# A minibinder's interface with a Mesorhizobium N-acetyltransferase

The starting design was a 63-residue minibinder that wrapped two short strands and three helices around an N-acetyltransferase from Mesorhizobium. Nothing was measured at the bench: the structures and the effects of all substitutions were computed.

Target sequence: MFSIAWGTVPEINEGIAEFVGARIEGGYRGFGEHMSMAVLDGERLVAGLVFHNYSPETGVIEFSAASSSERWLTRPVLWAMFDYAFNQAKCQMVLMRVSELNRTWNGRGIRRILRAYGFKETRIDDLRGRGIAEMVYTLTDEAWASNGFHRQHAKEARIAA

Starting binder sequence: MTYVFDTPEEEKKSREFAEIIKKNAEIPFPEAFIPLDDSGKSIFEEFLTPEELEELRRQAAAR

The predicted pose of the binder on its target:
Amino acid sequence: MFSIAWGTVPEINEGIAEFVGARIEGGYRGFGEHMSMAVLDGERLVAGLVFHNYSPETGVIEFSAASSSERWLTRPVLWAMFDYAFNQAKCQMVLMRVSELNRTWNGRGIRRILRAYGFKETRIDDLRGRGIAEMVYTLTDEAWASNGFHRQHAKEARIAA
Amino acid sequence: MTYVFDTPEEEKKSREFAEIIKKNAEIPFPEAFIPLDDSGKSIFEEFLTPEELEELRRQAAAR
């Protein structure tokens, strides 16, 4: 039912980024150089992720995401997105920027999930304009490796290596 | 990062684009397309209370 599709073909990469850009606040445009991933539910694209603002010098990459389904985010999907950032791109940190006005992601339940996964939350007043804070979420490779969400996958990966 | 319900037009576009993705997966380099098991619950279903899940839906509908 669910499938992952990486934007290894430019048309696919851009189409996934357009899905995300059309749905996030602040308008789409200016992801810059990026790699994207789609989540499909059967015959429907239901989520997109865009990895951008990659800094190999510091090992930091940002991602932006949007979805039209509450069921897309499973452990295999989480593994794929963070395996890309930490194991393939060799980053030490993943970053998300979320407007404080984003009512979906500022909910108590979502913030609890982010904390359980190992993210740290930093509020930066006025970063989105006077009176509007940016909520910055960071996840280190160490926090990801120890968060407990992927014990079975990590065990299988060590055996296969 | 955001979750919003699709309009009918957005859903149609998403279905059309998914077909393009699947057709491209039949060409060389199929590893860019990975079918998943459908047996797991989403993180939202697993970790949110019913009230929190309903609030998520309400926010998604409000756009």

The binder's first strand paired with the backbone of target A65 and S67, while its second strand and flanking loops ran along target F2, I4 and W6. Helix 1 lay against target I12, L40 and R44. Helix 2 covered a hydrophobic patch around target L73, I113 and F149, and helix 3 reached target E70 and R112.

Each variant was built on, and compared with, the best design up to that point, called the template. Substitutions always refer to the binder.

## The strands and the loops around them

M1I/Y3F gave what was predicted to be a better binder than the starting design. Binder M1 had packed against target F63, A65, M96 and W105, whereas the shorter isoleucine kept M96 and the backbone hydrogen bond to target N102. Binder F3 lay on target S68, S69 and E70 as the tyrosine had, and added a backbone hydrogen bond to target T104. Farther away, binder E55 gained a salt bridge to target R108. The tyrosine hydroxyl looked dispensable, though neither substitution could be credited alone. This variant became the template.

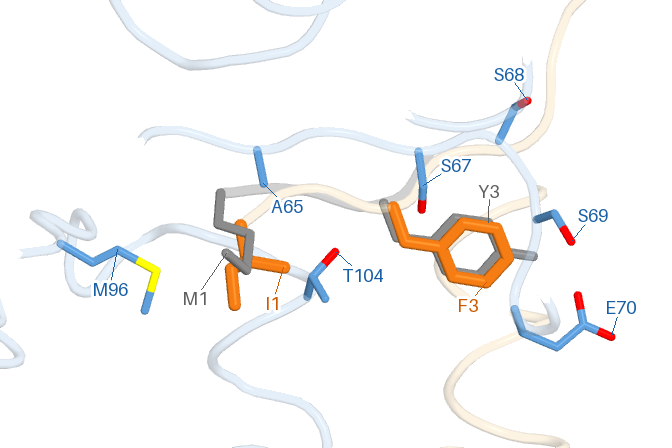
M1I/Y3F, with old side chains in gray, new ones in orange and target residues, including A65, E70, M96 and T104, in blue. The close-ups each come from a single predicted structure, whose polar contacts are dashed; the text goes by what most predictions agree on, which may be fewer bonds.

For F33L, predicted binding to the target was lower. Binder F33, in the second strand, had rested on target S3. The variant could not be placed reliably, so the leucine's contacts were unknown. A broad, flat ring may have covered this face of the target strand better than a smaller, branched side chain could.

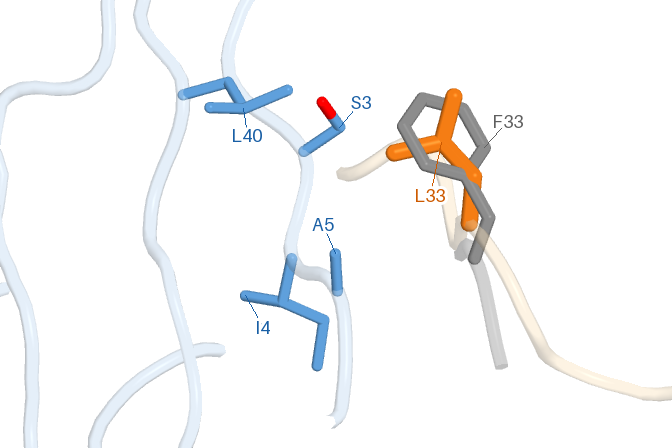
F33L beside target S3, I4, A5 and L40.

The computed result for P35H/L48K was much weaker binding. Binder P35 had only grazed target M1, F2 and S3, while L48, just after helix 2, had packed against target G109 and I113. No trustworthy arrangement emerged for the variant. Putting a charge on that nonpolar surface was a plausible cost, but removing the proline could also have loosened the second strand.

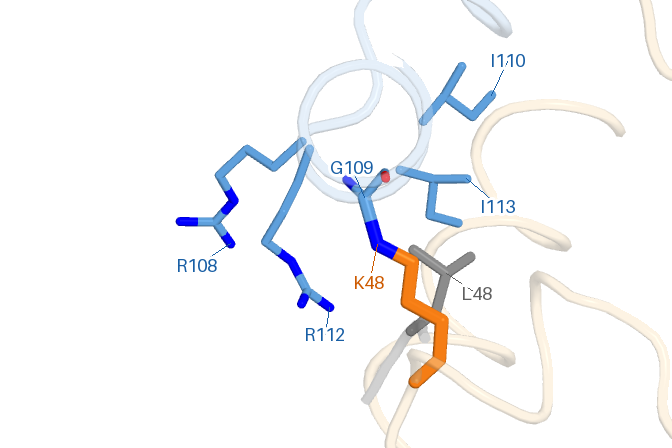
L48K near target G109, I110, R112 and I113.

As for V4T/L36M, the binder ended up binding worse in the prediction. Binder T4 kept valine's backbone pairing with target S67. Binder M36 retained leucine's contacts with target F2, I4 and P76 and also reached S3 and V77. Elsewhere, the first strand lost hydrogen bonds to target N102 and T104 and gained one to target R23. These mixed changes pointed to no single cause, but touching more of the target at position 36 was evidently not enough.

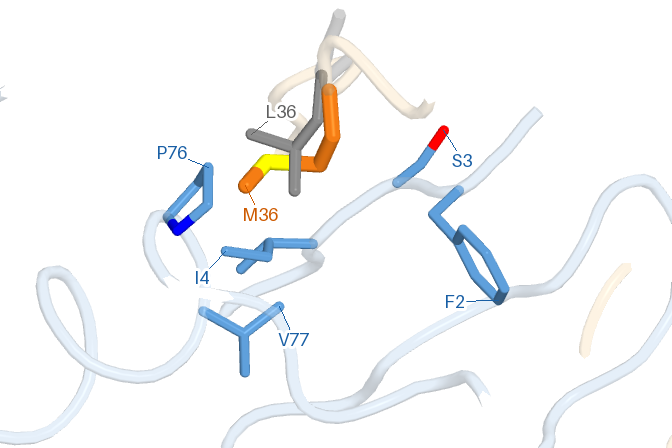
L36M among target F2, S3, I4, P76 and V77.

The F3A change was predicted to hurt binding. It removed the ring that had lain across target S68, S69 and E70, and left the binder's position uncertain. Alanine can still make backbone hydrogen bonds, so the likelier losses were side-chain packing and some of the segment's preference for a strand.

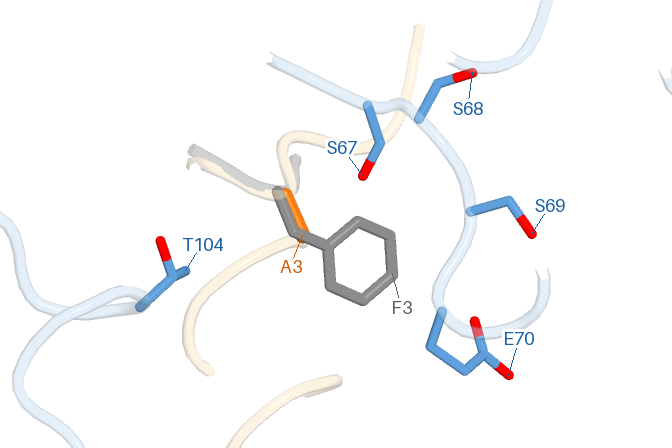
F3A beside target S68, S69, E70 and T104.

T2V/F3Y seemed to diminish modelled affinity. Binder V2 preserved the strand pairing and packed against target I24 and A66, but lacked threonine's hydrogen bond to target N102. Binder Y3 kept the ring contacts and gained a hydrogen bond to target E70, while the backbone bond to target T104 disappeared. Together with M1I/Y3F, this suggested a preference for phenylalanine at position 3, although neither comparison isolated it.

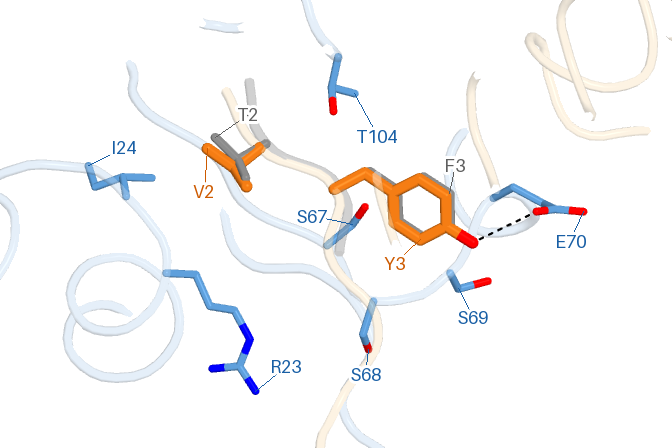
T2V/F3Y with target I24, S67, E70 and T104.

## Helix 2 and the loop leading into it

F3P/I43V was predicted to make a far poorer binder than the template. Binder I43 had nestled among target L73, L78, I113 and F149, and valine offered one carbon less to fill that space. Proline at position 3 removed both the ring and a backbone NH from a paired strand. With no dependable model of the complex, either explanation remained open.

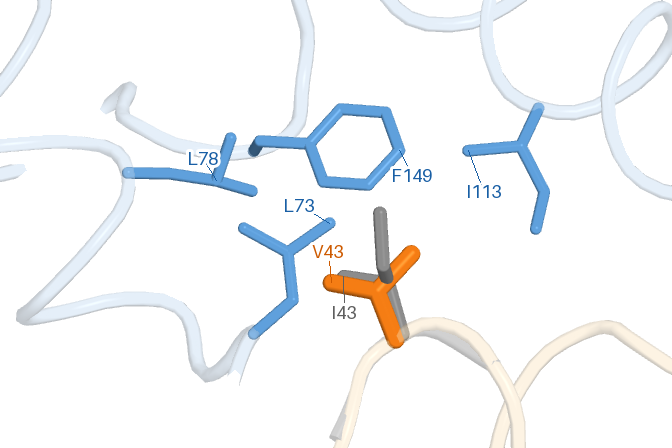
I43V among target L73, L78, I113 and F149.

For I34D/S42R, expected binding was much lower. Binder I34 had paired with the backbone of target I4, and binder S42 had hydrogen-bonded to the backbone of target E70 while touching R71. The new contacts could not be assigned with confidence. Aspartate is a poor strand former, and arginine brought bulk and positive charge to a site beside target R71, so both could have contributed.

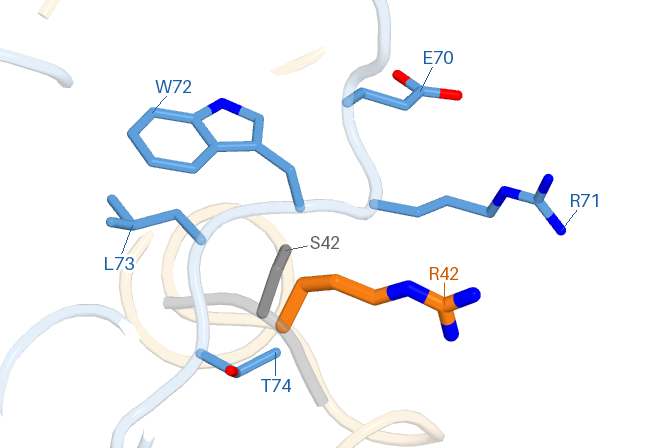
S42R beside the target loop from E70 to T74.

Computation also gave much weaker binding for S42V/R57K. Valine lacked the hydroxyl that suited binder S42 to the backbone of target E70. Binder R57 had packed against that same glutamate and formed a salt bridge with it; lysine kept the charge but not the flat guanidinium group. This variant had no well-defined placement either. Both losses involving S42 hinted that a small polar residue mattered there, but each came with another substitution.

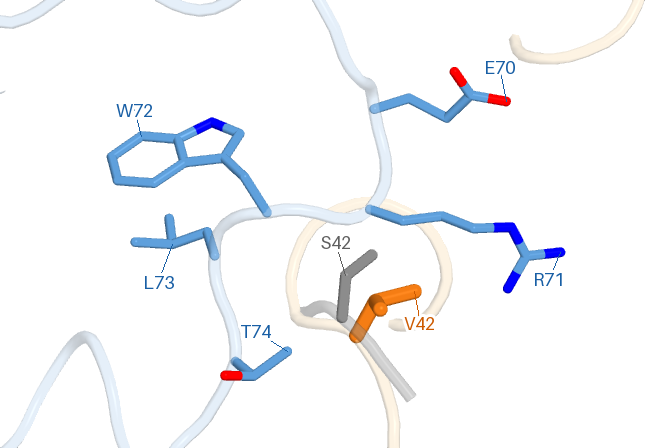
S42V with target E70, R71, W72, L73 and T74.

As for F47Y, the binder came out binding better in the model. The ring still packed against target I113 and F149, and the backbone hydrogen bond to target R112 remained. Tyrosine added a hydrogen bond to target R75, plausibly suiting a spot where the hydrophobic patch met a charged rim, although contacts also shifted elsewhere. F47Y was carried into the template.

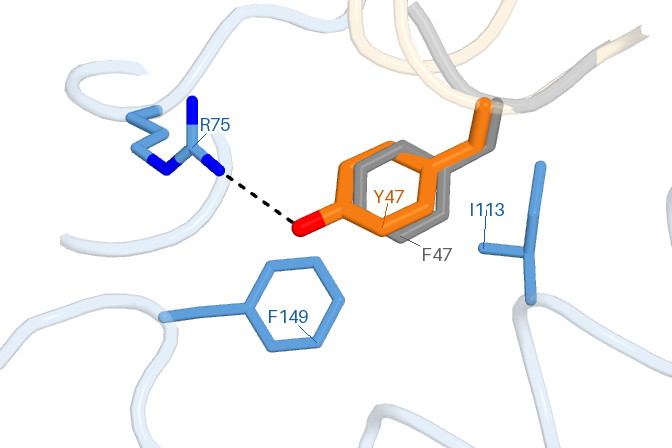
F47Y beside target R75, I113 and F149.

## The N-terminus, helix 1 and the edges of the interface

The I1M/P28A change was predicted to help binding greatly. In the template, binder I1 now touched target A65 and W105 and made a backbone hydrogen bond to N102, and the restored methionine did the same. Binder P28, at the end of helix 1, had no stable target contact, and alanine only brushed target V9, though neighboring binder F29 gained packing on target T8. The contacts did not explain so large a gain. A more flexible side chain at position 1 or a more relaxed backbone at 28 might have been responsible. Both substitutions entered the template.

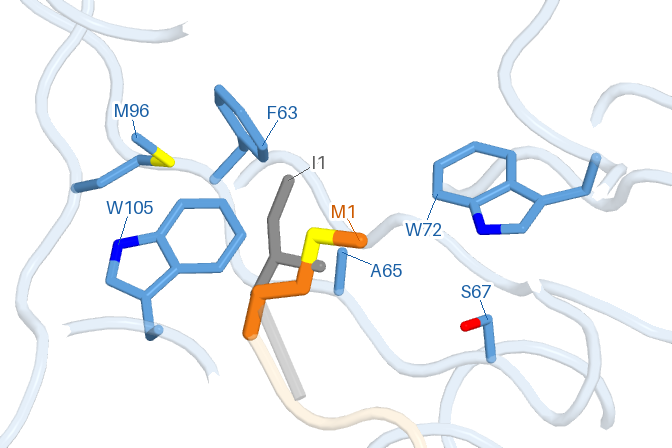
I1M among target F63, A65, M96 and W105.

D38W seemed to leave predicted affinity about where it was. Binder D38 had touched target M1, whereas tryptophan lay against target T74, R75 and P76. This loop position apparently had room for a large aromatic group, but exchanging one surface for another brought no clear benefit, and the template kept D38.

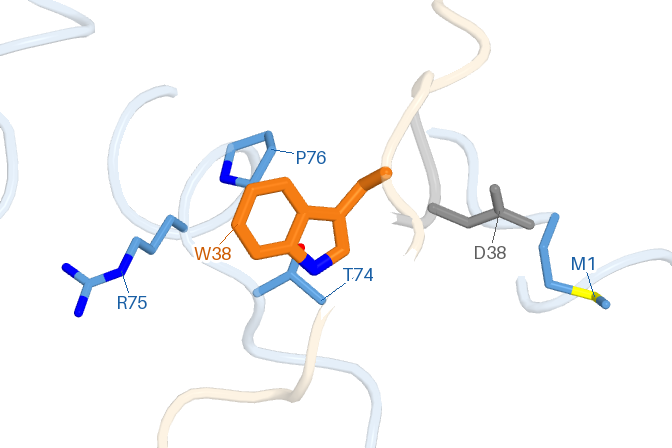
D38W with target M1, T74, R75 and P76.

S14N/F17L made a likely poorer binder than the template, according to the model. Binder S14 had sat against target L45 with a backbone hydrogen bond, and asparagine touched target F19 instead. Binder F17 had covered target I12, G15 and I16, while leucine touched G15 and L45. Binder D6, E11 and R15 also lost interactions with target R44. A glycine leaves a hollow on a helix that a ring can fill, so losing the ring, or adding bulk at position 14, may have unseated helix 1.

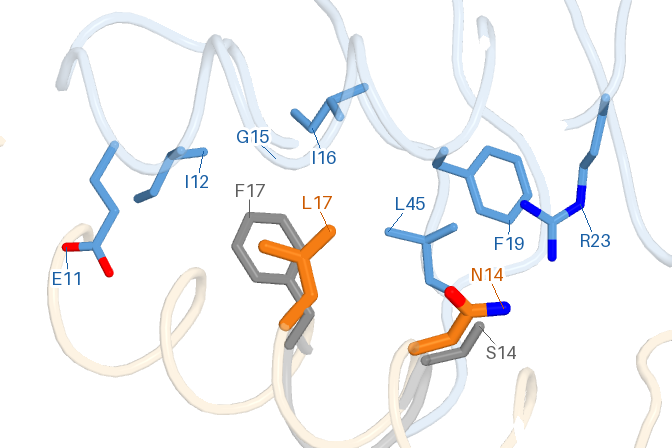
S14N/F17L near target I12, G15, I16, F19 and L45.

## The hydrophobic patches and their charged rims

For I43K/E52T, computed binding was far lower. Binder K43 kept the backbone bond to target L73 and contact with F149, but lost isoleucine's packing on target L73, R75, L78 and I113. Its charge sat near target R75, which lost its bonds to binder E46 and Y47. Binder T52 gave up glutamate's salt bridge to target R112 and only skimmed target G107. Lysine looked badly matched to a greasy site beside an arginine, though the lost salt bridge may have shared the blame.

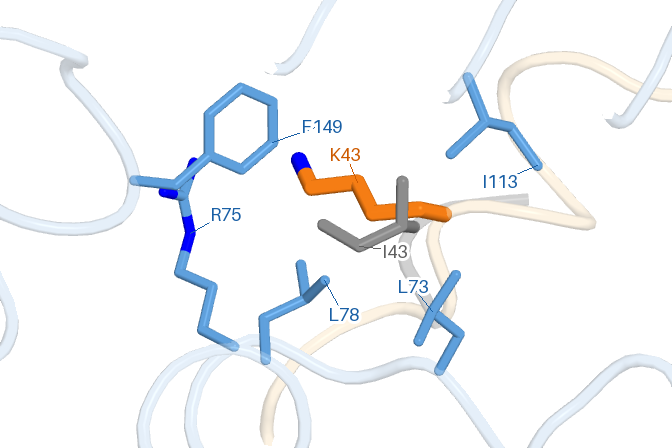
I43K among target L73, R75, L78, I113 and F149.

The calculation for Y47E showed essentially unaltered binding. Glutamate kept the backbone bond to target R112 and packing on I113, but lost the contact with target F149 and the hydrogen bond to R75. An aromatic ring was therefore not required here in this template. Perhaps a negative charge near the target's arginines offset the lost contacts, although no salt bridge appeared. The template retained Y47.

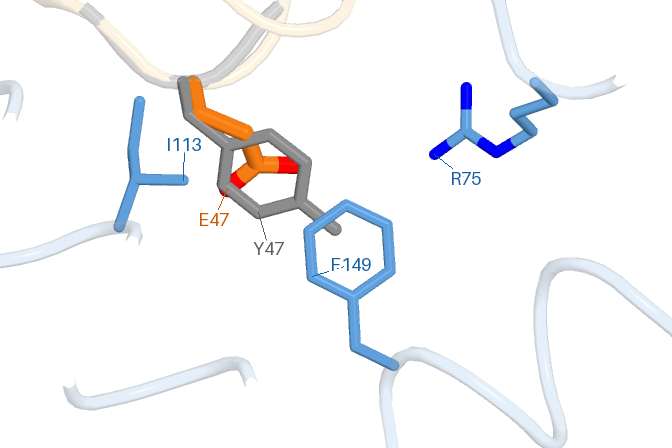
Y47E beside target R75, I113 and F149.

As for E46I/L56R, the binder was expected to bind worse. Position 46 exchanged a salt bridge with target R75 for packing on target F149. Binder L56 had scarcely reached target E70 and T104, whereas arginine packed against T104 and hydrogen-bonded to its backbone. Binder S42 also lost its bond to target E70. The added contacts apparently did not repay the lost polar ones, though the two substitutions were not separated.

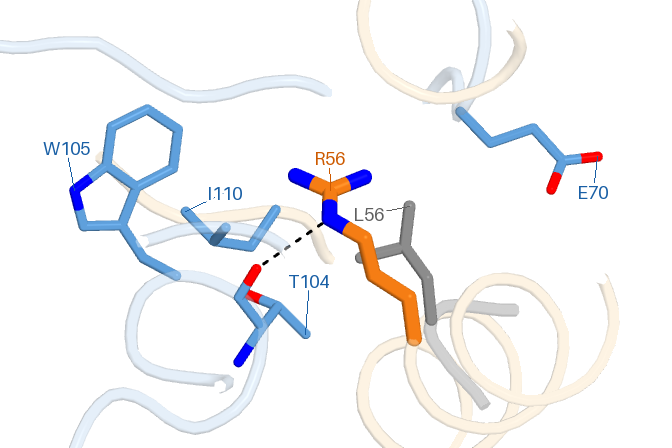
L56R near target E70, T104, W105 and I110.

The L36Q/E45F change hurt predicted binding badly. Binder Q36 still touched target F2, but lost leucine's backbone pairing with it and the packing on target I4 and P76. Binder E45 had made only glancing contact with target R71, while phenylalanine lay on both target E70 and R71. A polar amide in leucine's nonpolar seat seemed the likelier culprit, but a cost from F45 could not be excluded.

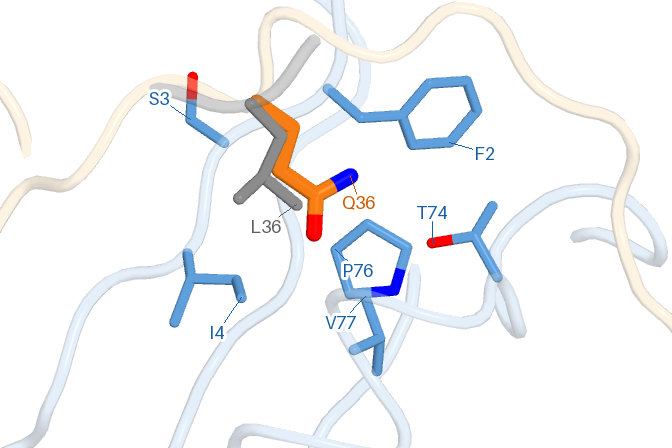
L36Q among target F2, I4, P76 and V77.

## What the predictions favored

The best design was the template established by I1M/P28A, with far better predicted binding than the start. Since position 1 had returned to methionine, its net substitutions were Y3F/P28A/F47Y.

Final binder sequence: MTFVFDTPEEEKKSREFAEIIKKNAEIAFPEAFIPLDDSGKSIFEEYLTPEELEELRRQAAAR

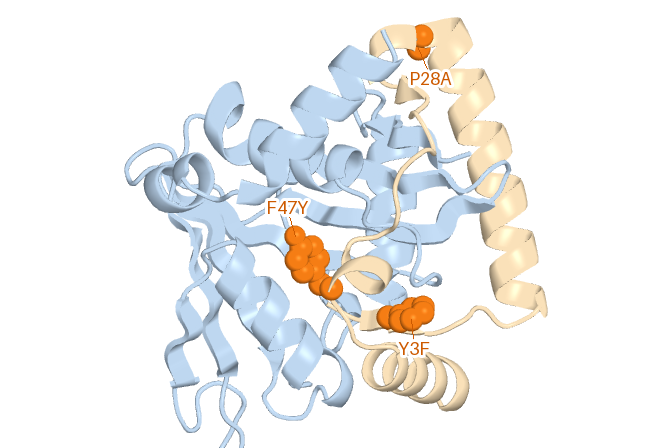
The final complex, with the target in pale blue, the binder in pale orange and side chains that differ from the start as orange spheres.

The predictions favored a binder that paired its backbone with both target strands, around S67 and I4, and backed that pairing with well-fitted nonpolar side chains. The clearest evidence was for the rings of binder F3 and F33, each tested alone. Paired substitutions also supported leucine at binder position 36 against target F2, I4 and P76, isoleucine at 43 in the patch around target L73 and I113, and a small residue at 14 with a ring at 17. Methionine at 1 and alanine at 28 were favored as a pair.

Around the rim, the models preferred keeping polar partners: binder T2 in the first strand, binder S42 and R57 at target E70, and binder E46 and E52 opposite target R75 and R112, all inferred from paired substitutions. Binder position 47 did better with tyrosine than phenylalanine and about as well with glutamate as with tyrosine, while position 38 accepted aspartate or tryptophan.

The predictions argued against charged or polar side chains at binder positions 36, 43 and 48, strand-disrupting residues at 3 and 34, and bulkier replacements for S42. Adding contacts at the expense of existing hydrogen bonds and salt bridges was not a dependable route to better predicted binding.